Changing an antibody against an AsnC/Lrp domain protein, residue by residue

The target is the transcription regulator AsnC/Lrp ligand binding domain-containing protein from candidate division MSBL1.

Target sequence: MSKFKFHLQLIGNGVEKMVEAIVLITTAVGMEEEVFDEVRKKPEVQKAVLITGQHDIMAIARADDIEEISKVLMTEVRNIDGVKSTSTSIVLR

Starting antibody Fv, with heavy and light chains each numbered sequentially: VH: EVQLVQSGAEVKKPGASVKVSCKASGYTFTLYKMHWVRQAPGQGLEWIGGIRPYNGKTIYRRKFQGRVTMTADTSTSTVYMELSSLRSEDTAVYYCAREFNWRFDYWGQGTLVTVSS VL: DVQVTQSPSSLSASVGDRVTITCRSSQSLLSELGDNFLSWYLHKPGKAPQLLIYEASNRASGVPDRFSGSGSGTDFTLTISSLQPEDFATYYCMQYYYYPITFGQGTKVEIK

Modelled complex:
């Protein structure tokens, strides 16, 4: 709580910056393209790419605050048919 | 087809308030922020503020803070902007604009608000 | 506030001309992840503004190929390769990396 509050105060130093996040998505086998198409339609998703390795999709999400990133994750991305899991990292610098 | 349809022109006296509506159709209303932008005669475009219809959270340009209120009615897919304590300088065409990925991809037709004594 | 300044404020041109409009931002619009948060709009009196270019260089859906955007950081350019009769309008750049969102003062493109 206090750590996030302190971080938000630093970001708000006279000129407000958006919060950015990297979202790594794992899909059900054979669902990669369908999930990719749905993810990149989300208004908070700046870009999405198909990737190899442990995850199938990397997306960049941008929002006014961390609560909005959490909403995108829980209500928009995770509810897409074929999404198995997500891993989210907030961009600090 | 995405459409933003605004309420009709208004004529107001200084000190009054105006409430402009913007009805959205053709997309999932709650997923997209809505912004208001105005253009006074002979001037450029000026951002007023924006609203997230999902939770009603707003952000306003500081010069309008305290005079502007934006609301969203998810049952009618409509955003409202109310501007109070009107001055002659508030005479402008007011546009609603949908945000997609940090740009304004669809705009309403505009609403002329005239403030005159 | 982050200011964006356009040049020129107005210009006169003929159909078929190449037109170049610049936009300079008081702060870099390039994100940590390599994207420029600058867009260009066309506006005619009595009509709604129309999105032309987003993220400095990408054409919006339905925008003709004669419109192109370039630049990064603080300096951006809109180019119209061969001006058409419907292109006489006022053009605005907009930055949306910082709040408040700000527009350039506009560039009016008039018929010569």
């Amino acid at each position: 709580m206090s750590k996030f509050k302190f971080h938000l105060q630093l970001i708000g130093n006279g000129v407000e910056k958006m919060v950015e996040a990297i979202v790594l998505i794992t899909t059900a086998v054979g669902m990669e393209e369908e999930v990719f198409d749905e993810v990149r339609k989300k208004p908070e998703v700046q870009k999405a790419v198909l990737i190899t390795g442990q995850h199938d999709i990397m997306a960049i999400a941008r929002a006014d605050d961390i609560e909005e990133i959490s909403k995108v994750l829980m209500t928009e991305v995770r509810n897409i048919d074929g999404v198995k899991s997500t891993s989210t990292s907030i961009v600090l610098r | 087809e995405v459409q933003l349809v605004q309420s009709g022109a208004e004529v107001k006296k200084p000190g009054a308030s105006v409430k402009v509506s913007c009805k959205a159709s053709g997309y999932t209303f709650t997923l997209y922020k809505m912004h208001w932008v105005r253009q006074a005669p002979g001037q450029g475009l000026e951002w007023i503020g924006g609203i997230r219809p999902y939770n009603g959270k707003t952000i306003y340009r500081r010069k309008f803070q305290g005079r502007v209120t934006m609301t969203a009615d998810t049952s009618t897919s409509t955003v409202y902007m109310e501007l109070s304590s009107l001055r002659s300088e508030d005479t402008a065409v007011y546009y609603c604009a949908r945000e997609f990925n940090w740009r304004f991809d669809y705009w309403g037709q505009g609403t002329l608000v005239t403030v005159s004594s | 506030d982050v200011q964006v300044t356009q040049s020129p404020s107005s210009l006169s041109a003929s159909v078929g001309d190449r037109v170049t409009i610049t936009c300079r931002s008081s702060q870099s619009l390039l994100s940590e992840l390599g994207d420029n948060f600058l867009s260009w709009y066309l506006h005619k009196p009595g009509k709604a503004p129309q999105l032309l270019i987003y993220e400095a260089s990408n054409r919006a859906s339905g925008v003709p190929d004669r419109f192109s955007g370039s630049g990064s950081g603080t300096d951006f350019t809109l180019t119209i390769s061969s001006l058409q009769p419907e292109d006489f309008a006022t053009y605005y750049c907009m930055q949306y990396y910082y709040y408040p969102i700000t527009f350039g003062q506009g560039t009016k493109v008039e018929i010569k």

All structures and binding outcomes here are computed predictions, not measurements.

Problem: Is heavy tyrosine 54 to aspartate, in CDR-H2, an upgrade?

Solution: No, more of a predicted sidegrade. The starting antibody cannot be placed reliably on the target, whereas this design sets Asp54 against target Lys71 in a salt bridge. That pairing brings no clear advantage, so the start remains the current lead.

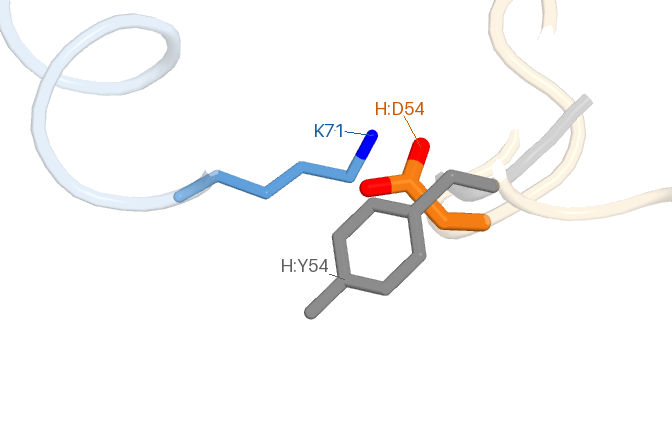
Heavy tyrosine 54 to aspartate, with the old side chain gray, the new one orange and target Lys71 blue. In every panel, a dashed line is a polar contact in that particular model; the text follows the consensus of the predictions, so the two can differ.

Problem: Predict the direction in which light tyrosine 97 to phenylalanine, in CDR-L3, shifts affinity.

Solution: Neither direction; predicted affinity is about the same. The change keeps the ring and removes only its hydroxyl. The binding mode stays uncertain, and tyrosine is retained.

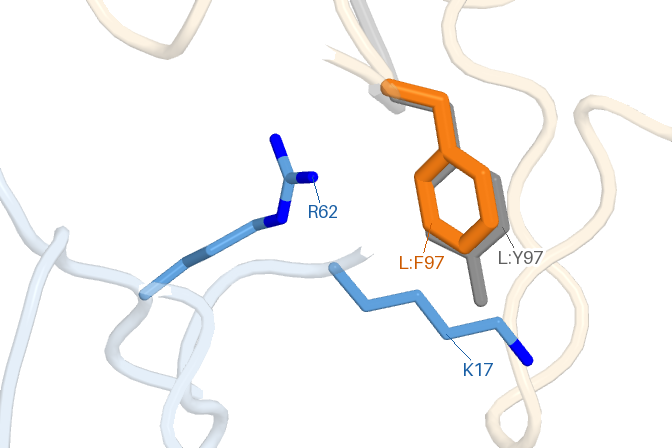
Light tyrosine 97 to phenylalanine, with target Lys17 and Arg62.

Problem: True or false: light tyrosine 97 to tryptophan would outperform the current lead.

Solution: False, it is predicted to underperform. The larger double ring may be harder to accommodate here, though neither design has a dependable pose to check that against.

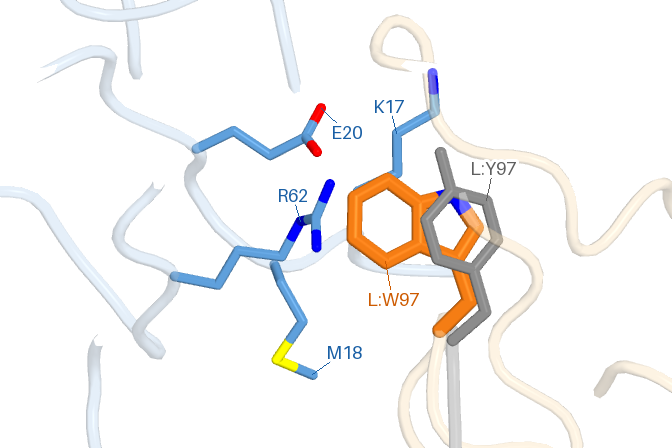
Light tyrosine 97 to tryptophan, with target Lys17, Met18, Glu20 and Arg62.

Problem: Is heavy asparagine 101 to tryptophan, in CDR-H3, an upgrade?

Solution: No, a predicted downgrade. A small polar amide gives way to the bulkiest side chain available. The complex is too uncertain to show whether size or lost polarity is responsible.

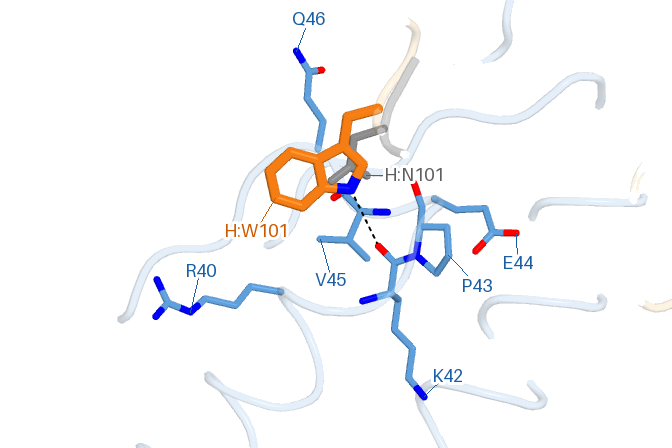
Heavy asparagine 101 to tryptophan, with target Arg40 and Lys42 through Gln46.

Problem: Which way does heavy asparagine 101 to serine shift affinity?

Solution: Downward; affinity is expected to drop. Serine is polar but shorter, with a hydroxyl in place of the amide. No trustworthy contacts emerge, but simply shrinking this residue does not appear to help.

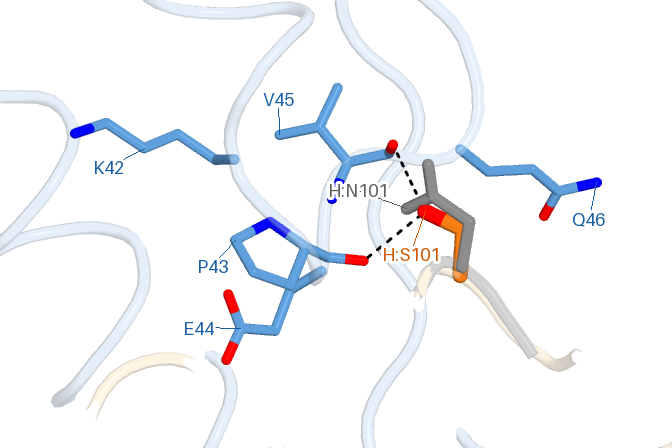
Heavy asparagine 101 to serine, with target Lys42 through Gln46.

Problem: True or false: heavy tyrosine 32 to arginine, in CDR-H1, would beat the current lead.

Solution: False, it is expected to bind less well. A flat aromatic ring becomes a flexible, positively charged chain. The ring may matter here, although the antibody's placement is unresolved with either residue.

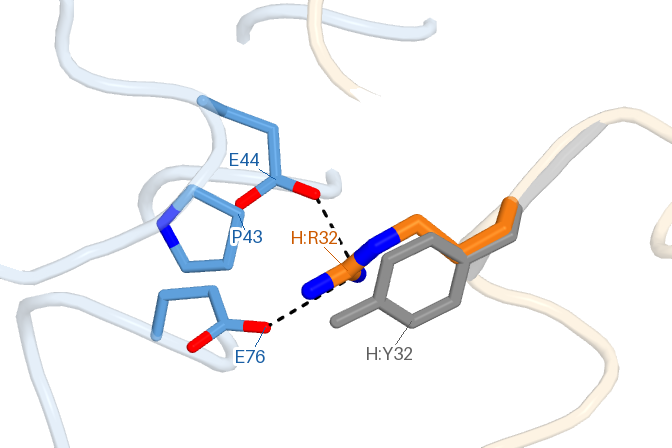
Heavy tyrosine 32 to arginine, with the old binder overlaid on the new pose beside target Pro43, Glu44 and Glu76.

Problem: Is heavy phenylalanine 100 to tyrosine, in CDR-H3, an upgrade?

Solution: No, it comes out as a computed sidegrade. Adding a hydroxyl to the ring does nothing to settle how the antibody sits, and Phe100 stays.

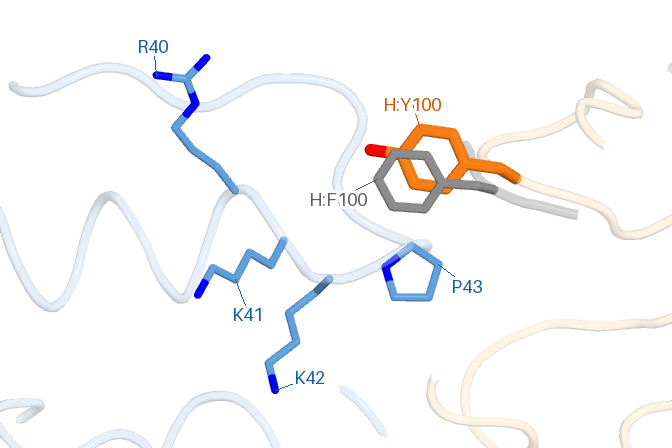
Heavy phenylalanine 100 to tyrosine, with target Arg40 through Pro43.

Problem: Predict how heavy asparagine 101 to threonine shifts affinity.

Solution: Downward; modelled affinity falls. Like serine, threonine holds its hydroxyl close to the backbone and may lack the reach of an amide. Without a reliable structure, that remains an inference.

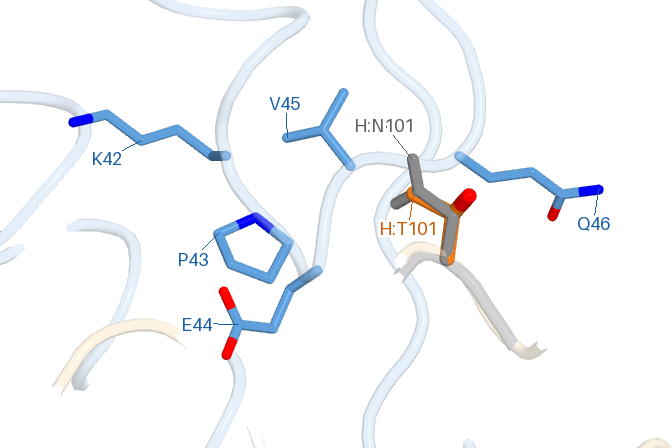
Heavy asparagine 101 to threonine, with target Lys42 through Gln46.

Problem: True or false: light phenylalanine 37 to aspartate, in CDR-L1, would outperform the current lead.

Solution: False, predicted binding is weaker. Aspartate removes a broad nonpolar surface and adds a charge that is costly to bury. Either could hurt, and the uncertain poses cannot separate them.

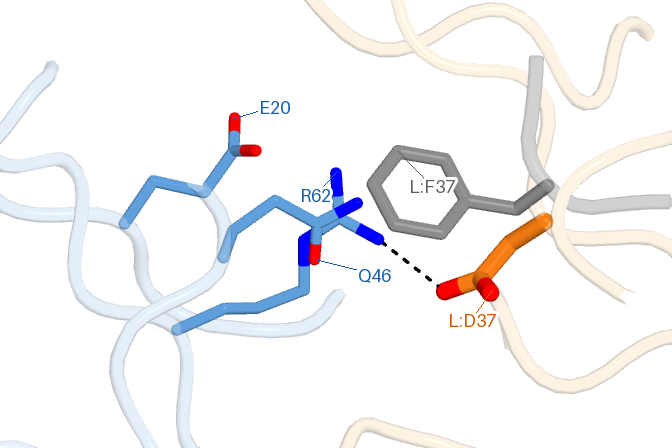
Light phenylalanine 37 to aspartate, with target Glu20, Gln46 and Arg62.

Problem: Is heavy asparagine 101 to isoleucine an upgrade?

Solution: No, a computed downgrade. Isoleucine is branched and its side chain cannot form hydrogen bonds. There are no firm contacts to inspect, but the result fits a preference for an amide here.

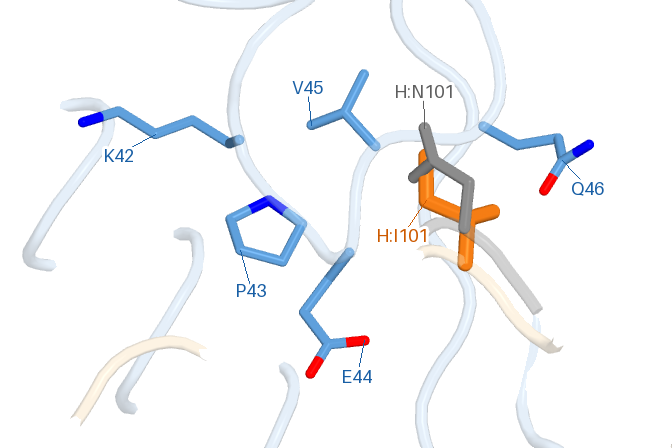
Heavy asparagine 101 to isoleucine, with target Lys42 through Gln46.

Problem: In which direction does light tyrosine 98 to histidine, in CDR-L3, move affinity?

Solution: Neither; affinity is expected to stay roughly level. The smaller, more polar ring leaves the binding mode in doubt, and the starting antibody is still the current lead.

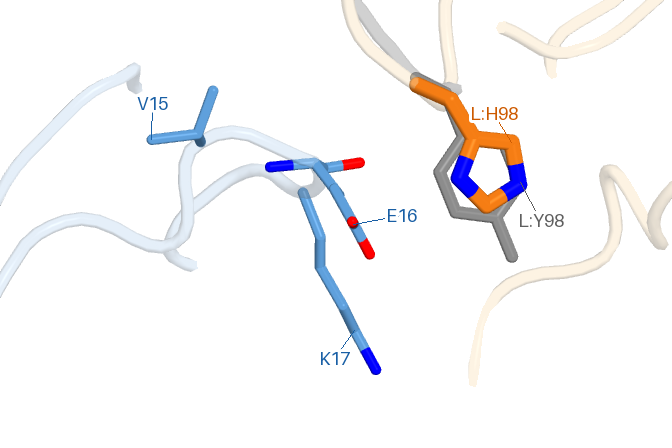
Light tyrosine 98 to histidine, with target Val15, Glu16 and Lys17.

Problem: True or false: heavy tryptophan 102 to serine, in CDR-H3, would outperform the current lead.

Solution: True, it is predicted to bind better. With tryptophan the antibody has no settled placement. With serine it takes a defined pose, in which Ser102 hydrogen bonds to Arg62 on a target strand. Plausibly the large ring keeps the loop from seating, while a small hydroxyl suits this polar spot. This design becomes the current lead.

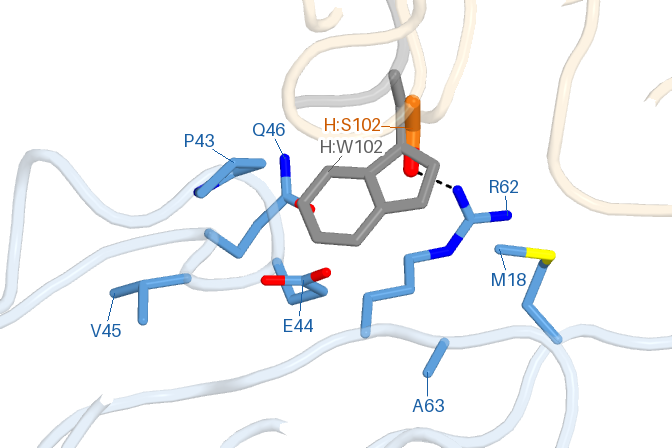
Heavy tryptophan 102 to serine, with target residues including Met18, Gln46 and Arg62.

Problem: Is heavy asparagine 101 to glutamine an upgrade?

Solution: Yes, a large predicted upgrade. In the current lead, Asn101 makes a backbone-to-backbone hydrogen bond with target Pro43, bonds to the backbone of target Val45 and rests against target Gln46. Gln101 keeps those bonds and also reaches the backbone of target Arg40 and Lys42. It lies against target Pro43 and Val45, and its own backbone bonds to target Gln46.

The extra methylene appears to carry the amide far enough to engage backbone groups where a target helix runs out into a loop. Elsewhere, heavy Ser102 gains a hydrogen bond to target Gln46, and the backbone of light Tyr97 switches partners from target Met18 to target Arg62. Gln101 is carried forward with Ser102.

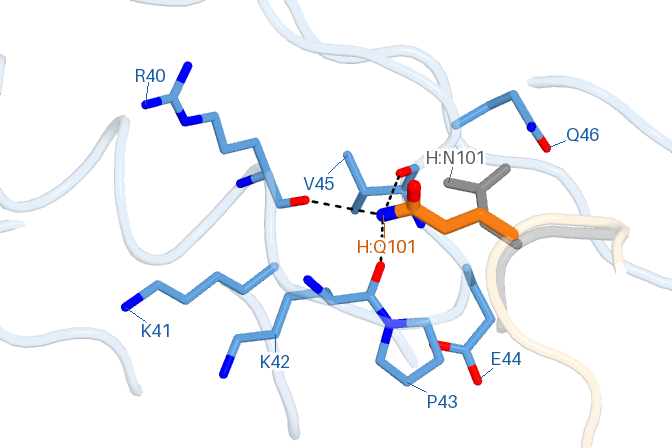
Heavy asparagine 101 to glutamine, with target Arg40 through Gln46.

Problem: Predict the direction in which light aspartate 35 to isoleucine, in CDR-L1, shifts affinity.

Solution: Upward; predicted affinity rises. Asp35 forms a salt bridge with target Lys47, but it also sits near the like charge of target Glu20. Ile35 gives up the bridge and nestles against target Gln46 and Ile60, while light Ser31 gains a hydrogen bond to target Glu20.

Relieving the repulsion and covering nonpolar strand surface seem to be worth more than the lost ion pair, a reason to judge any salt bridge together with its neighbours. Ile35 joins the current lead.

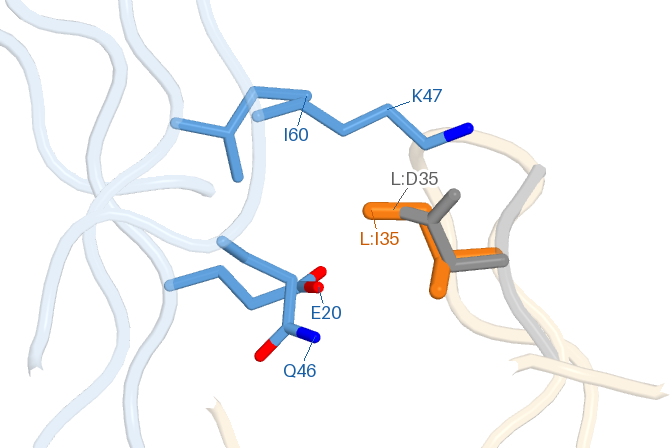
Light aspartate 35 to isoleucine, with target Glu20, Gln46, Lys47 and Ile60.

Problem: True or false: heavy glutamine 101 to tyrosine would beat the current lead.

Solution: False, it is predicted to do far worse. Gln101 ties CDR-H3 to the target backbone at Arg40, Lys42, Pro43 and Val45, whereas the tyrosine design no longer has a dependable pose. A rigid ring probably cannot fit the same space or reproduce the amide's hydrogen bonds. Glutamine stays.

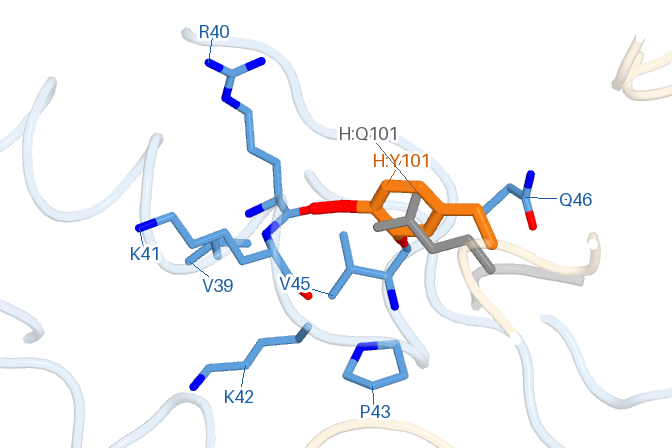
Heavy glutamine 101 to tyrosine, with target Val39 through Pro43, Val45 and Gln46.

Problem: Is light tyrosine 96 to phenylalanine, in CDR-L3, an upgrade?

Solution: No, more of a modelled sidegrade. Both rings lean on target Met18, and both residues bond to target Arg62 through their backbone, so the hydroxyl looks dispensable. Elsewhere, heavy Lys33 gains a salt bridge with target Glu68, while light Tyr99 loses its packing against target Glu16. The current lead keeps Tyr96.

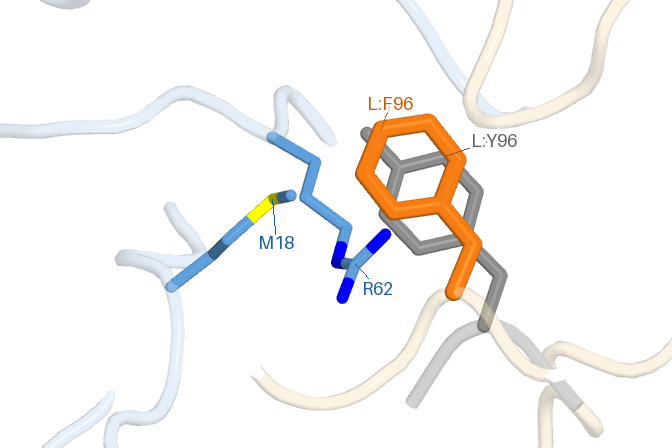
Light tyrosine 96 to phenylalanine, with target Met18 and Arg62.

Problem: Which way does light tyrosine 97 to asparagine shift affinity?

Solution: Neither way; computed affinity is about unchanged. Tyr97 lies against target Lys17 and hydrogen bonds to it, while its backbone bonds to target Arg62. Asn97 only grazes that area, though the heavy chain's own Arg62 gains a hydrogen bond to the backbone of target Gly12. The contacts do not fully explain why the loss costs so little. Tyr97 stays.

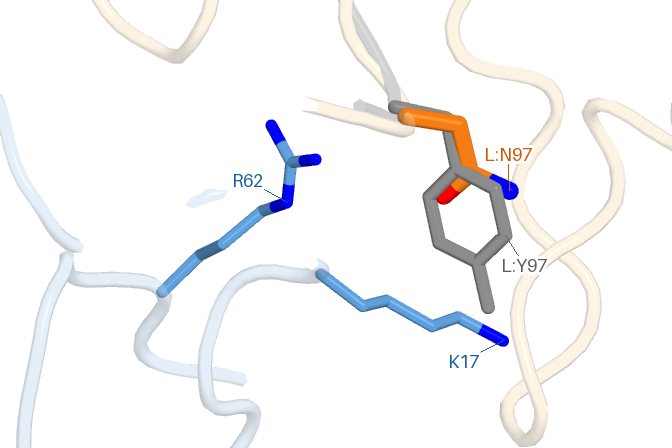
Light tyrosine 97 to asparagine, with target Lys17 and Arg62.

Problem: True or false: heavy tyrosine 32 to isoleucine would outperform the current lead.

Solution: False, it is expected to underperform. Both side chains touch target Pro43, but aromatic faces pair well with proline rings, which could explain why neither isoleucine nor arginine matches tyrosine. More distant shifts may contribute too: the backbone of light Tyr97 trades target Arg62 for target Met18, and light Tyr99 no longer rests on target Glu16. The change is dropped.

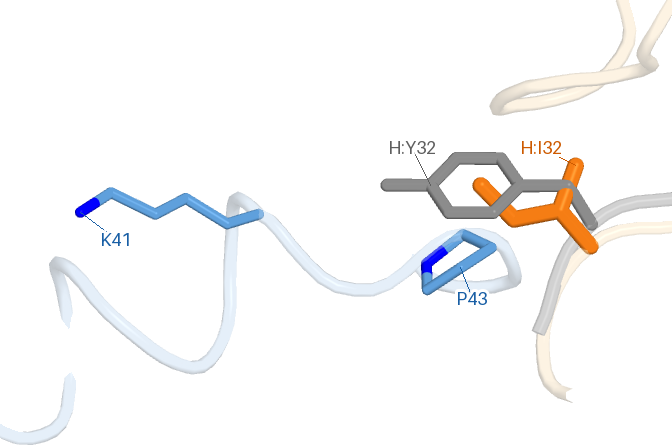
Heavy tyrosine 32 to isoleucine, with target Lys41 and Pro43.

The best design overall combines heavy tryptophan 102 to serine, heavy asparagine 101 to glutamine and light aspartate 35 to isoleucine. It has a confidently modelled interface and is predicted to bind far better than the start.

Final sequence: VH: EVQLVQSGAEVKKPGASVKVSCKASGYTFTLYKMHWVRQAPGQGLEWIGGIRPYNGKTIYRRKFQGRVTMTADTSTSTVYMELSSLRSEDTAVYYCAREFQSRFDYWGQGTLVTVSS VL: DVQVTQSPSSLSASVGDRVTITCRSSQSLLSELGINFLSWYLHKPGKAPQLLIYEASNRASGVPDRFSGSGSGTDFTLTISSLQPEDFATYYCMQYYYYPITFGQGTKVEIK

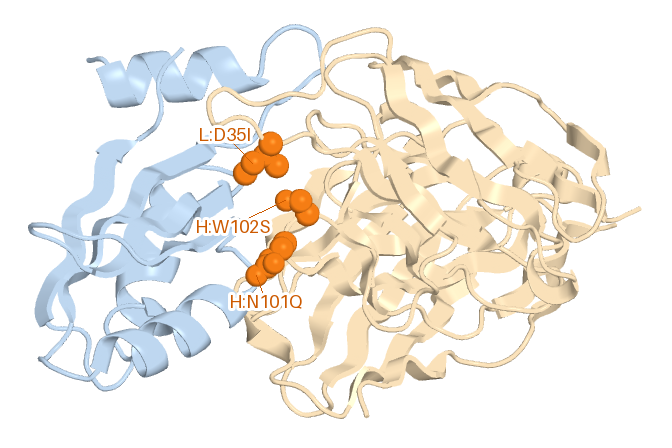
The whole final complex, with the target pale blue, the antibody pale orange and the side chains that differ from the start as orange spheres.

Against this target, the predictions favor a CDR-H3 built for precise hydrogen bonding. Heavy 101 does best as glutamine, whose amide reaches the target backbone between Arg40 and Val45, and heavy 102 as a small, polar serine beside target Gln46 and Arg62. Aromatic rings at heavy 32 and 100 cover target Pro43. Heavy Lys33, Arg52 and Lys57 add salt bridges to target Asp64, Glu68 and Asp65 respectively, although no change tests their worth.

On the light chain, the predictions favor a nonpolar side chain at 35, joining light Leu33 against target Ile60, and phenylalanine over aspartate at 37, against target Gln46 and Arg62. The CDR-L3 tyrosines line the target loop from Val15 to Met18 and are more forgiving, accepting phenylalanine at light 96, phenylalanine or asparagine at 97 and histidine at 98 without clear gain or loss.

The choices predicted to weaken binding are aromatic, short hydroxyl or branched nonpolar side chains at heavy 101, tryptophan at heavy 102 or light 97, loss of the ring at heavy 32, and aspartate at light 35 or 37.